# Designing a nanobody against a ribonuclease P protein

The target is the protein component of ribonuclease P, the enzyme that trims precursor tRNAs, from Candidatus Cloacimonadota. The site is a helical surface with exposed aromatic side chains, small residues and several charges.

Target sequence: MIRWITSHREYVEFSKCRRSVKSKHFKALLLPDAQAPAVGITISKKVANAVGRNLLKRRMKAWLRASAAFLPNQLKMNIIARTGAADLNWQQLSDELEGLVKCIKQQEL

Starting nanobody: QVQLVETGGGLVQAGGSLRLSCAASGRAISDLVVAWFRQAPGTEREFVALILGKDLTKYADSVKGRFVISRDNDKNMAYLQMNSLKSEDTAIYYCGAVDIFEGTGVGPEEAYDYWGQGTQVTVSS

A model of the two together, with the target as the first chain:
Amino acid sequence: MIRWITSHREYVEFSKCRRSVKSKHFKALLLPDAQAPAVGITISKKVANAVGRNLLKRRMKAWLRASAAFLPNQLKMNIIARTGAADLNWQQLSDELEGLVKCIKQQEL
Amino acid sequence: QVQLVETGGGLVQAGGSLRLSCAASGRAISDLVVAWFRQAPGTEREFVALILGKDLTKYADSVKGRFVISRDNDKNMAYLQMNSLKSEDTAIYYCGAVDIFEGTGVGPEEAYDYWGQGTQVTVSS
Repeated sequence: MIRWITSHREYVEFSKCRRSVKSKHFKALLLPDAQAPAVGITISKKVANAVGRNLLKRRMKAWLRASAAFLPNQLKMNIIARTGAADLNWQQLSDELEGLVKCIKQQEL
Repeated sequence: QVQLVETGGGLVQAGGSLRLSCAASGRAISDLVVAWFRQAPGTEREFVALILGKDLTKYADSVKGRFVISRDNDKNMAYLQMNSLKSEDTAIYYCGAVDIFEGTGVGPEEAYDYWGQGTQVTVSS
């Protein structure tokens, strides 16, 4: 089960983060966590309008929830959408998130 | 409404191979998490393998290195390639699926909403 990061304070912890994994439309900031997988999602207003951000967030949450078994147990992450992310169709989004999760798994050393 | 139909089961000698197929209809397989389970007589249905996306895969320890799960989105099919078969692999194999948008995660048998009828695999020594 994924723990969703919802508090402003916990998101601020990522402001000093140096550890990241990138794809074309996303950046995942990674911090240590000894709990179950913890995931935050950040989508700025420059990426899309409110409708687009809500749709992208809903799709990202669905895919990431389905991928929970593949996420590291010892990391928490803030997945930040970059320009163009809201224009991806479902297959393109799924492919990119899959690649991101594979790279994140490799960080569990 | 998702329908799943397994094929490819049969009788095979130990050390042999079989490929199981799971044909999905009613929904694009790319929208699903797909898993294989199996049930031998007198046992509970046990997890074998699952696939999300192109190649995010997970296997039971008992089949790791011998079985390969895959899927073909264009044909709307999932597959289980079973190599180096052993007598303990004898079971009815079931394809299960859950909609990515409707599921709460992937886990035990209860996480899957759709099931095929099963296909018998028998491994003789």

Numbering runs sequentially along each chain, with no antibody scheme. All structures and binding outcomes here are computed, and none has been checked by experiment.

At the start, the binder's CDR2 rests L50, L52, L56 and K58 against target F70, while its K54 and D55 form salt bridges with target D95 and K102. In CDR3, I100 and F101 lie against target A62 and W90, and D31 in CDR1 hydrogen-bonds to that tryptophan. Each candidate is built on the working design, the best so far, and compared with it. Mutations always refer to the binder.

## CDR3 near target R65 and A66

T57->K + G103->A gives a better predicted binder and becomes the working design. Position 57 only grazes target F70 with either side chain. G103 brushed target R65, whereas alanine packs against target A66. Elsewhere, binder D55 gains packing on target K102 and binder I100 loses target A62. The added methyl plausibly helps, but neither mutation is tested alone.

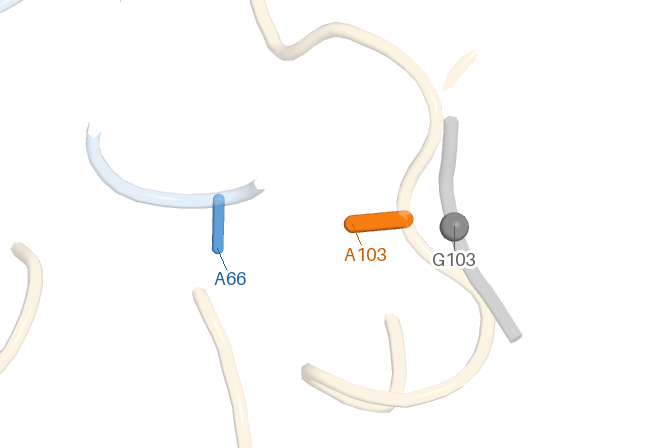
G103->A beside target A66, with the old side chain gray, the new one orange and target residues blue. Only one of the repeated predictions is pictured each time, with dashes for its possible hydrogen bonds; only those that persist from model to model count as bonds in the text.

T104->N leaves predicted binding about the same. Asparagine packs against target R65, where threonine had no stable contact, but this brings no clear benefit and T104 stays.

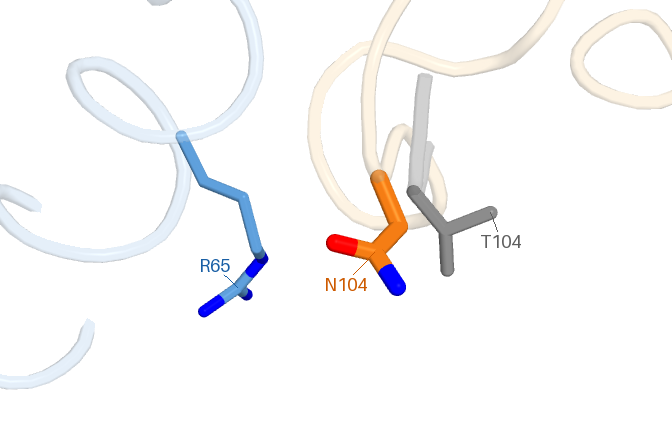
T104->N beside target R65.

## CDR2 and the surface around target F70

L56->W + F101->M is predicted to weaken binding severely. Binder L56 sat against target W63, F70, E98 and V101, and binder F101 against target R59, A62 and W90. The candidate cannot be placed reliably, so its contacts are unknown. Tryptophan may be too bulky, or methionine a poor substitute for a flat ring.

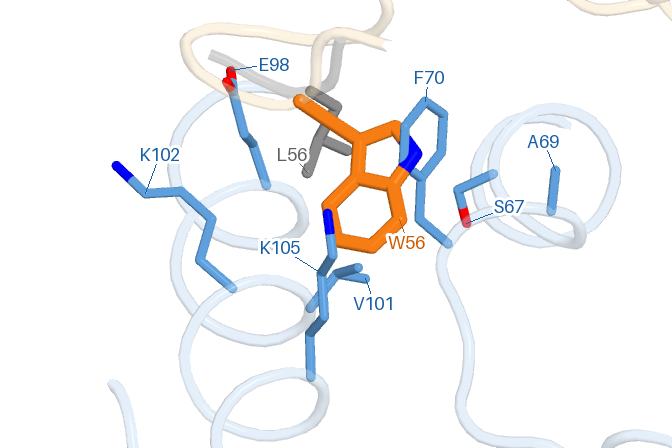
L56->W overlaid on the earlier pose, near target F70, E98, V101 and K102.

With L56->P, the nanobody is a much poorer predicted binder, again without a trustworthy pose. Proline lacks leucine's reach toward target W63, F70 and V101, constrains the loop and has no backbone NH to donate. Any of these could matter.

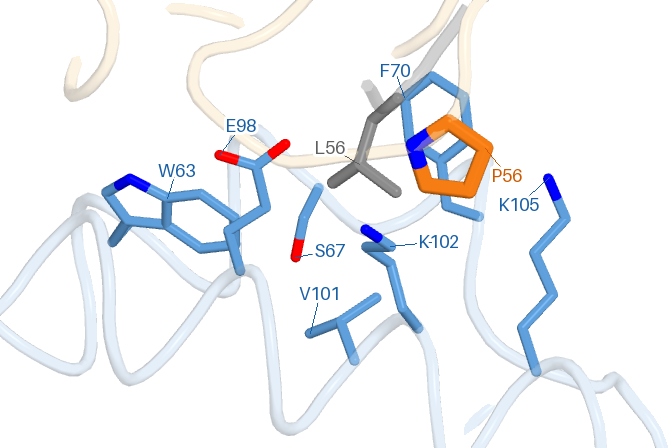
L56->P overlaid on the earlier pose, near target W63, F70, E98 and V101.

L52->Y also is predicted to weaken binding sharply. Leucine nestled among target W63, A66, S67 and F70, and no dependable pose emerges with tyrosine. The likely reading is that this space cannot take a long, rigid ring.

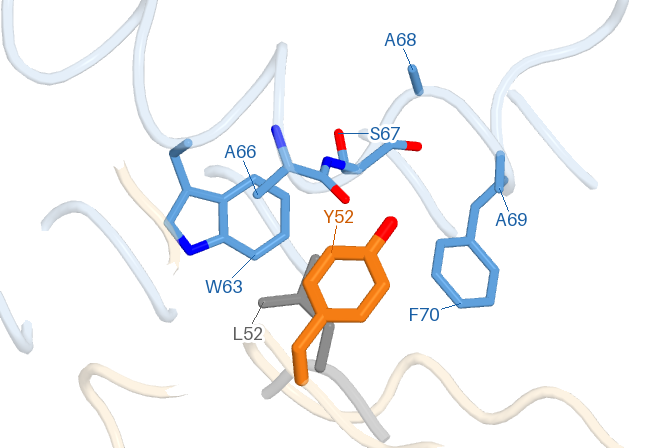
L52->Y overlaid on the earlier pose, near target W63, A66, S67 and F70.

D55->N makes a poorer predicted binder. Asparagine keeps the backbone hydrogen bond to target E98 and replaces an unfavorable pairing of negative charges with another hydrogen bond. However, it loses the salt bridge and packing with target K102, which appear to be worth more. D55 stays.

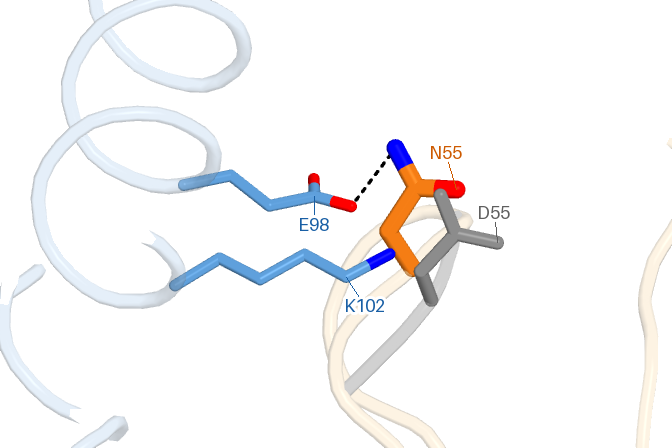
D55->N with target E98 and K102.

## The CDR3 rim and the CDR2 leucines

G107->D is predicted to strengthen binding and is carried forward. Glycine had no lasting contact, and aspartate just brushes target A69. Binder V106 now packs on target A66, while binder K58 loses target A69. With so little direct contact, the benefit may come from how the loop sits.

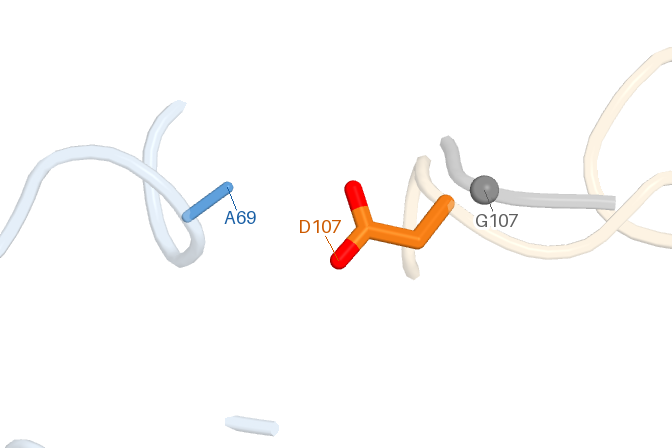
G107->D beside target A69.

The pair L50->G + L56->W yields a far poorer predicted binder, with no reliable pose. Both leucines packed on target F70, and L56 also reached target W63, E98, V101 and K102. Removing one side chain while enlarging another does not rescue tryptophan here, though their separate costs are unknown.

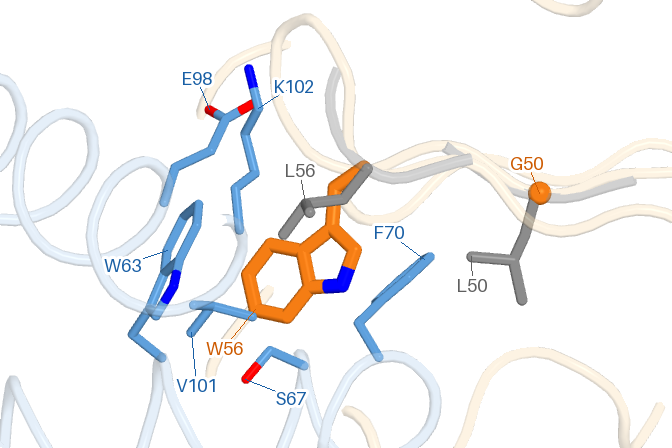
L50->G + L56->W overlaid on the earlier pose, near target W63, F70, E98 and V101.

T104->P + D107->G is predicted to weaken binding. Proline skims target R65 much as threonine did. Restoring glycine removes the light touch on target A69, and binder V106 loses target A66. Undoing the earlier gain could explain this without any harm from proline.

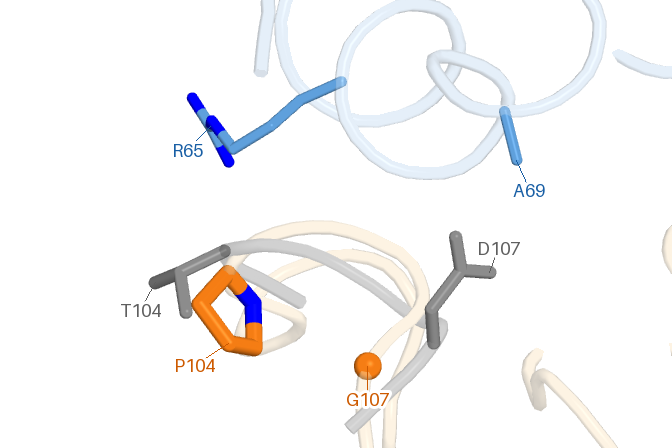
T104->P + D107->G with target R65 and A69.

G105->Y produces a poorer predicted binder and is set aside. Glycine made no steady contact, while tyrosine reaches target M1, outside the helical site. Packing on a chain end may not repay the loss of glycine's flexibility.

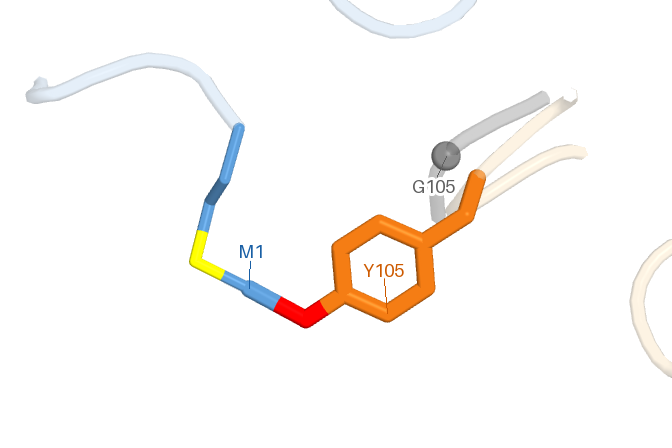
G105->Y beside target M1.

For L56->N + T104->R, predicted binding is far weaker and the pose is uncertain. Asparagine puts a polar amide where leucine met target W63, F70 and V101. Arginine adds positive charge where threonine grazed target R65. Either could hurt, although every candidate replacing L56 so far has fared badly.

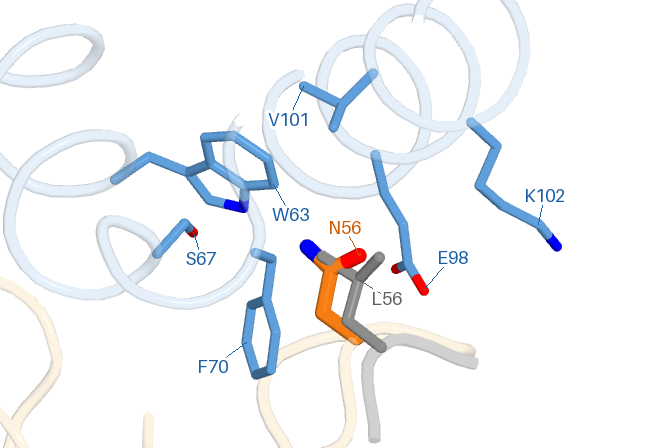
L56->N with target W63, F70, E98 and V101.

G105->Y + Y112->A is a better predicted binder and takes over as the working design. Tyrosine 105 now packs on target R65 and A66, where glycine had no stable contact. Binder S30 and D31 gain hydrogen bonds to target W90, and binder I100 regains target A62. In exchange, binder F101 loses target R59, and binder A103 and V106 lose target A66.

Position 112 makes no steady target contact before or after, yet Y112->A is all that separates this candidate from G105->Y alone. Removing that ring may let CDR3 settle differently and bring Y105 onto the helix. Whether it would help without Y105 is untested.

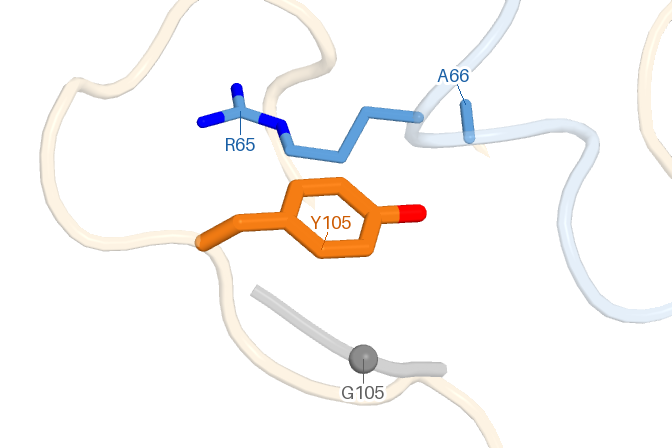
G105->Y with target R65 and A66, the old binder overlaid on the new pose.

## CDR1 and CDR3 around target W90

S30->Y + L50->N is predicted to weaken binding. Tyrosine keeps serine's backbone hydrogen bond to target W90 and adds packing on target W90 and Q91. Asparagine, however, hardly reaches target F70, which leucine packed against. That loss may outweigh the new contacts, but the mutations are not separated.

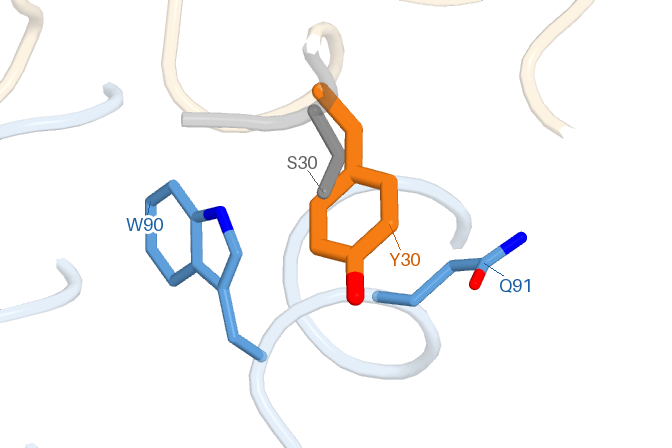
S30->Y with target W90 and Q91.

Combining F101->Y + Y105->H gives a poorer predicted binder. Tyrosine 101 stays on target W90 and hydrogen-bonds to target R58, but gives up target A62. Histidine loses the hold Y105 had on target R65 and A66. Binder S30, L52 and I100 also lose contacts with target W90, A66 and A62, respectively. The new polar bond apparently cannot make up for so much lost packing.

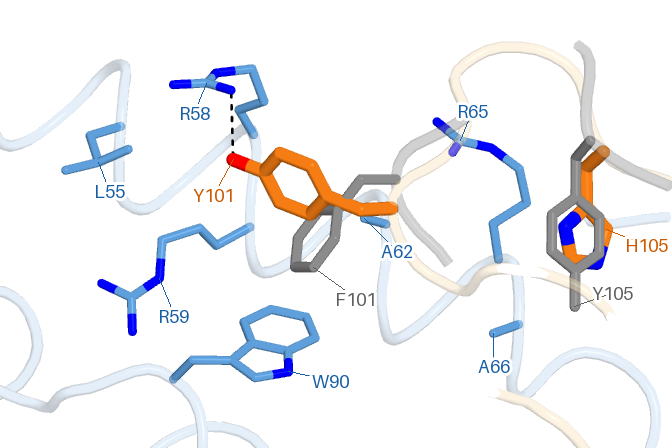
F101->Y + Y105->H with target R58, A62, R65, A66 and W90.

K57->R + I100->L is predicted to weaken binding greatly. Arginine only grazes target F70, as lysine did. Isoleucine packed on target A62, A66 and W90, with a backbone hydrogen bond to target R65. Leucine keeps only W90 of these and adds target W63. Binder F101 loses target A62 and W90, and binder L52 loses target A66, despite some gains for binder L56 and K58. The contacts suggest that isoleucine's branching near the backbone seats the loop, although I100->L is not isolated.

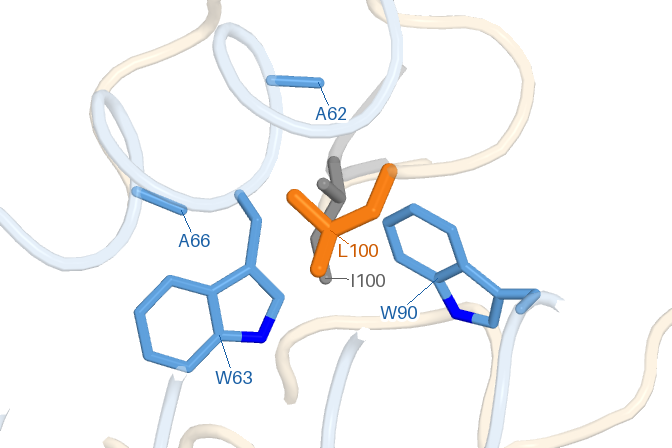
I100->L with target A62, W63, A66 and W90.

D31->E makes a better predicted binder and is kept. Aspartate hydrogen-bonded to target W90, whereas the longer glutamate merely brushes it. The contacts do not explain this gain.

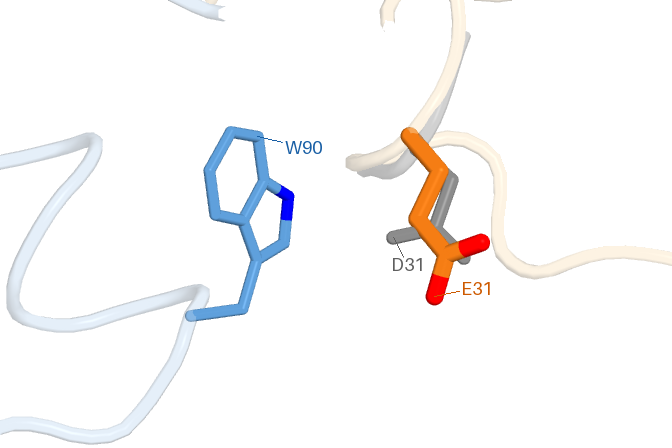
D31->E beside target W90.

With F101->A + A111->G, the candidate is a much poorer predicted binder. Phenylalanine packed on target A62 and W90, while alanine scarcely reaches A62. Binder L52 loses target A66, and binder I100 and E102 lose their backbone hydrogen bonds to target R65. Position 111 has no steady contact either way. Losing the ring is the likelier cause, though glycine could also loosen the loop.

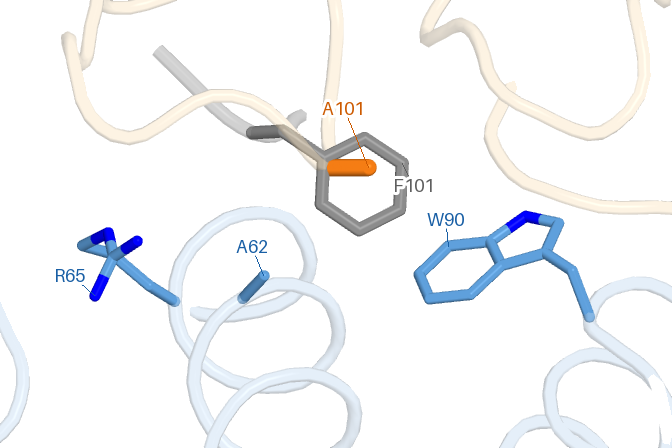
F101->A with target A62, R65 and W90.

## The resulting interface

The best design carries D31->E + T57->K + G103->A + G105->Y + G107->D + Y112->A. It is a far better predicted binder than the start, and its interface is modelled with confidence.

Final nanobody: QVQLVETGGGLVQAGGSLRLSCAASGRAISELVVAWFRQAPGTEREFVALILGKDLKKYADSVKGRFVISRDNDKNMAYLQMNSLKSEDTAIYYCGAVDIFEATYVDPEEAADYWGQGTQVTVSS

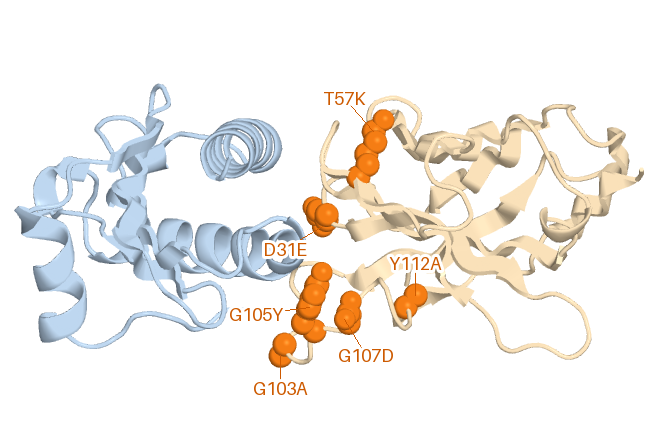
The final complex, with the target pale blue, the binder pale orange and side chains that differ from the start as orange spheres.

## What this target wants

The predictions favor medium-sized aliphatic side chains around target W63 and F70, supplied by binder L50, L52 and L56. Beside them, they favor a negative charge at binder position 55 for target K102, even with target E98 nearby. Binder K54 pairs with target D95, though that position is never varied.

Around target A62, A66 and W90, the favored binder residues are isoleucine at 100 and phenylalanine at 101. The backbone of binder I100, E102 and A103 hydrogen-bonds to target R65, and that of binder S30 to target W90. Tyrosine at binder position 105 covers target R65 and A66, but is favored only alongside A112. Binder E31 and D107 are also preferred despite little direct contact.

The predictions argue against a large ring at binder position 52, proline at 56 and a neutral amide at 55. Paired mutations also caution against bulky or polar replacements for L56, shrinking L50 or making it polar, and altering I100 or F101. Here the modelled gains come from adjusting the surrounding loops while keeping that hydrophobic core, and an extra contact alone is no guarantee of improvement.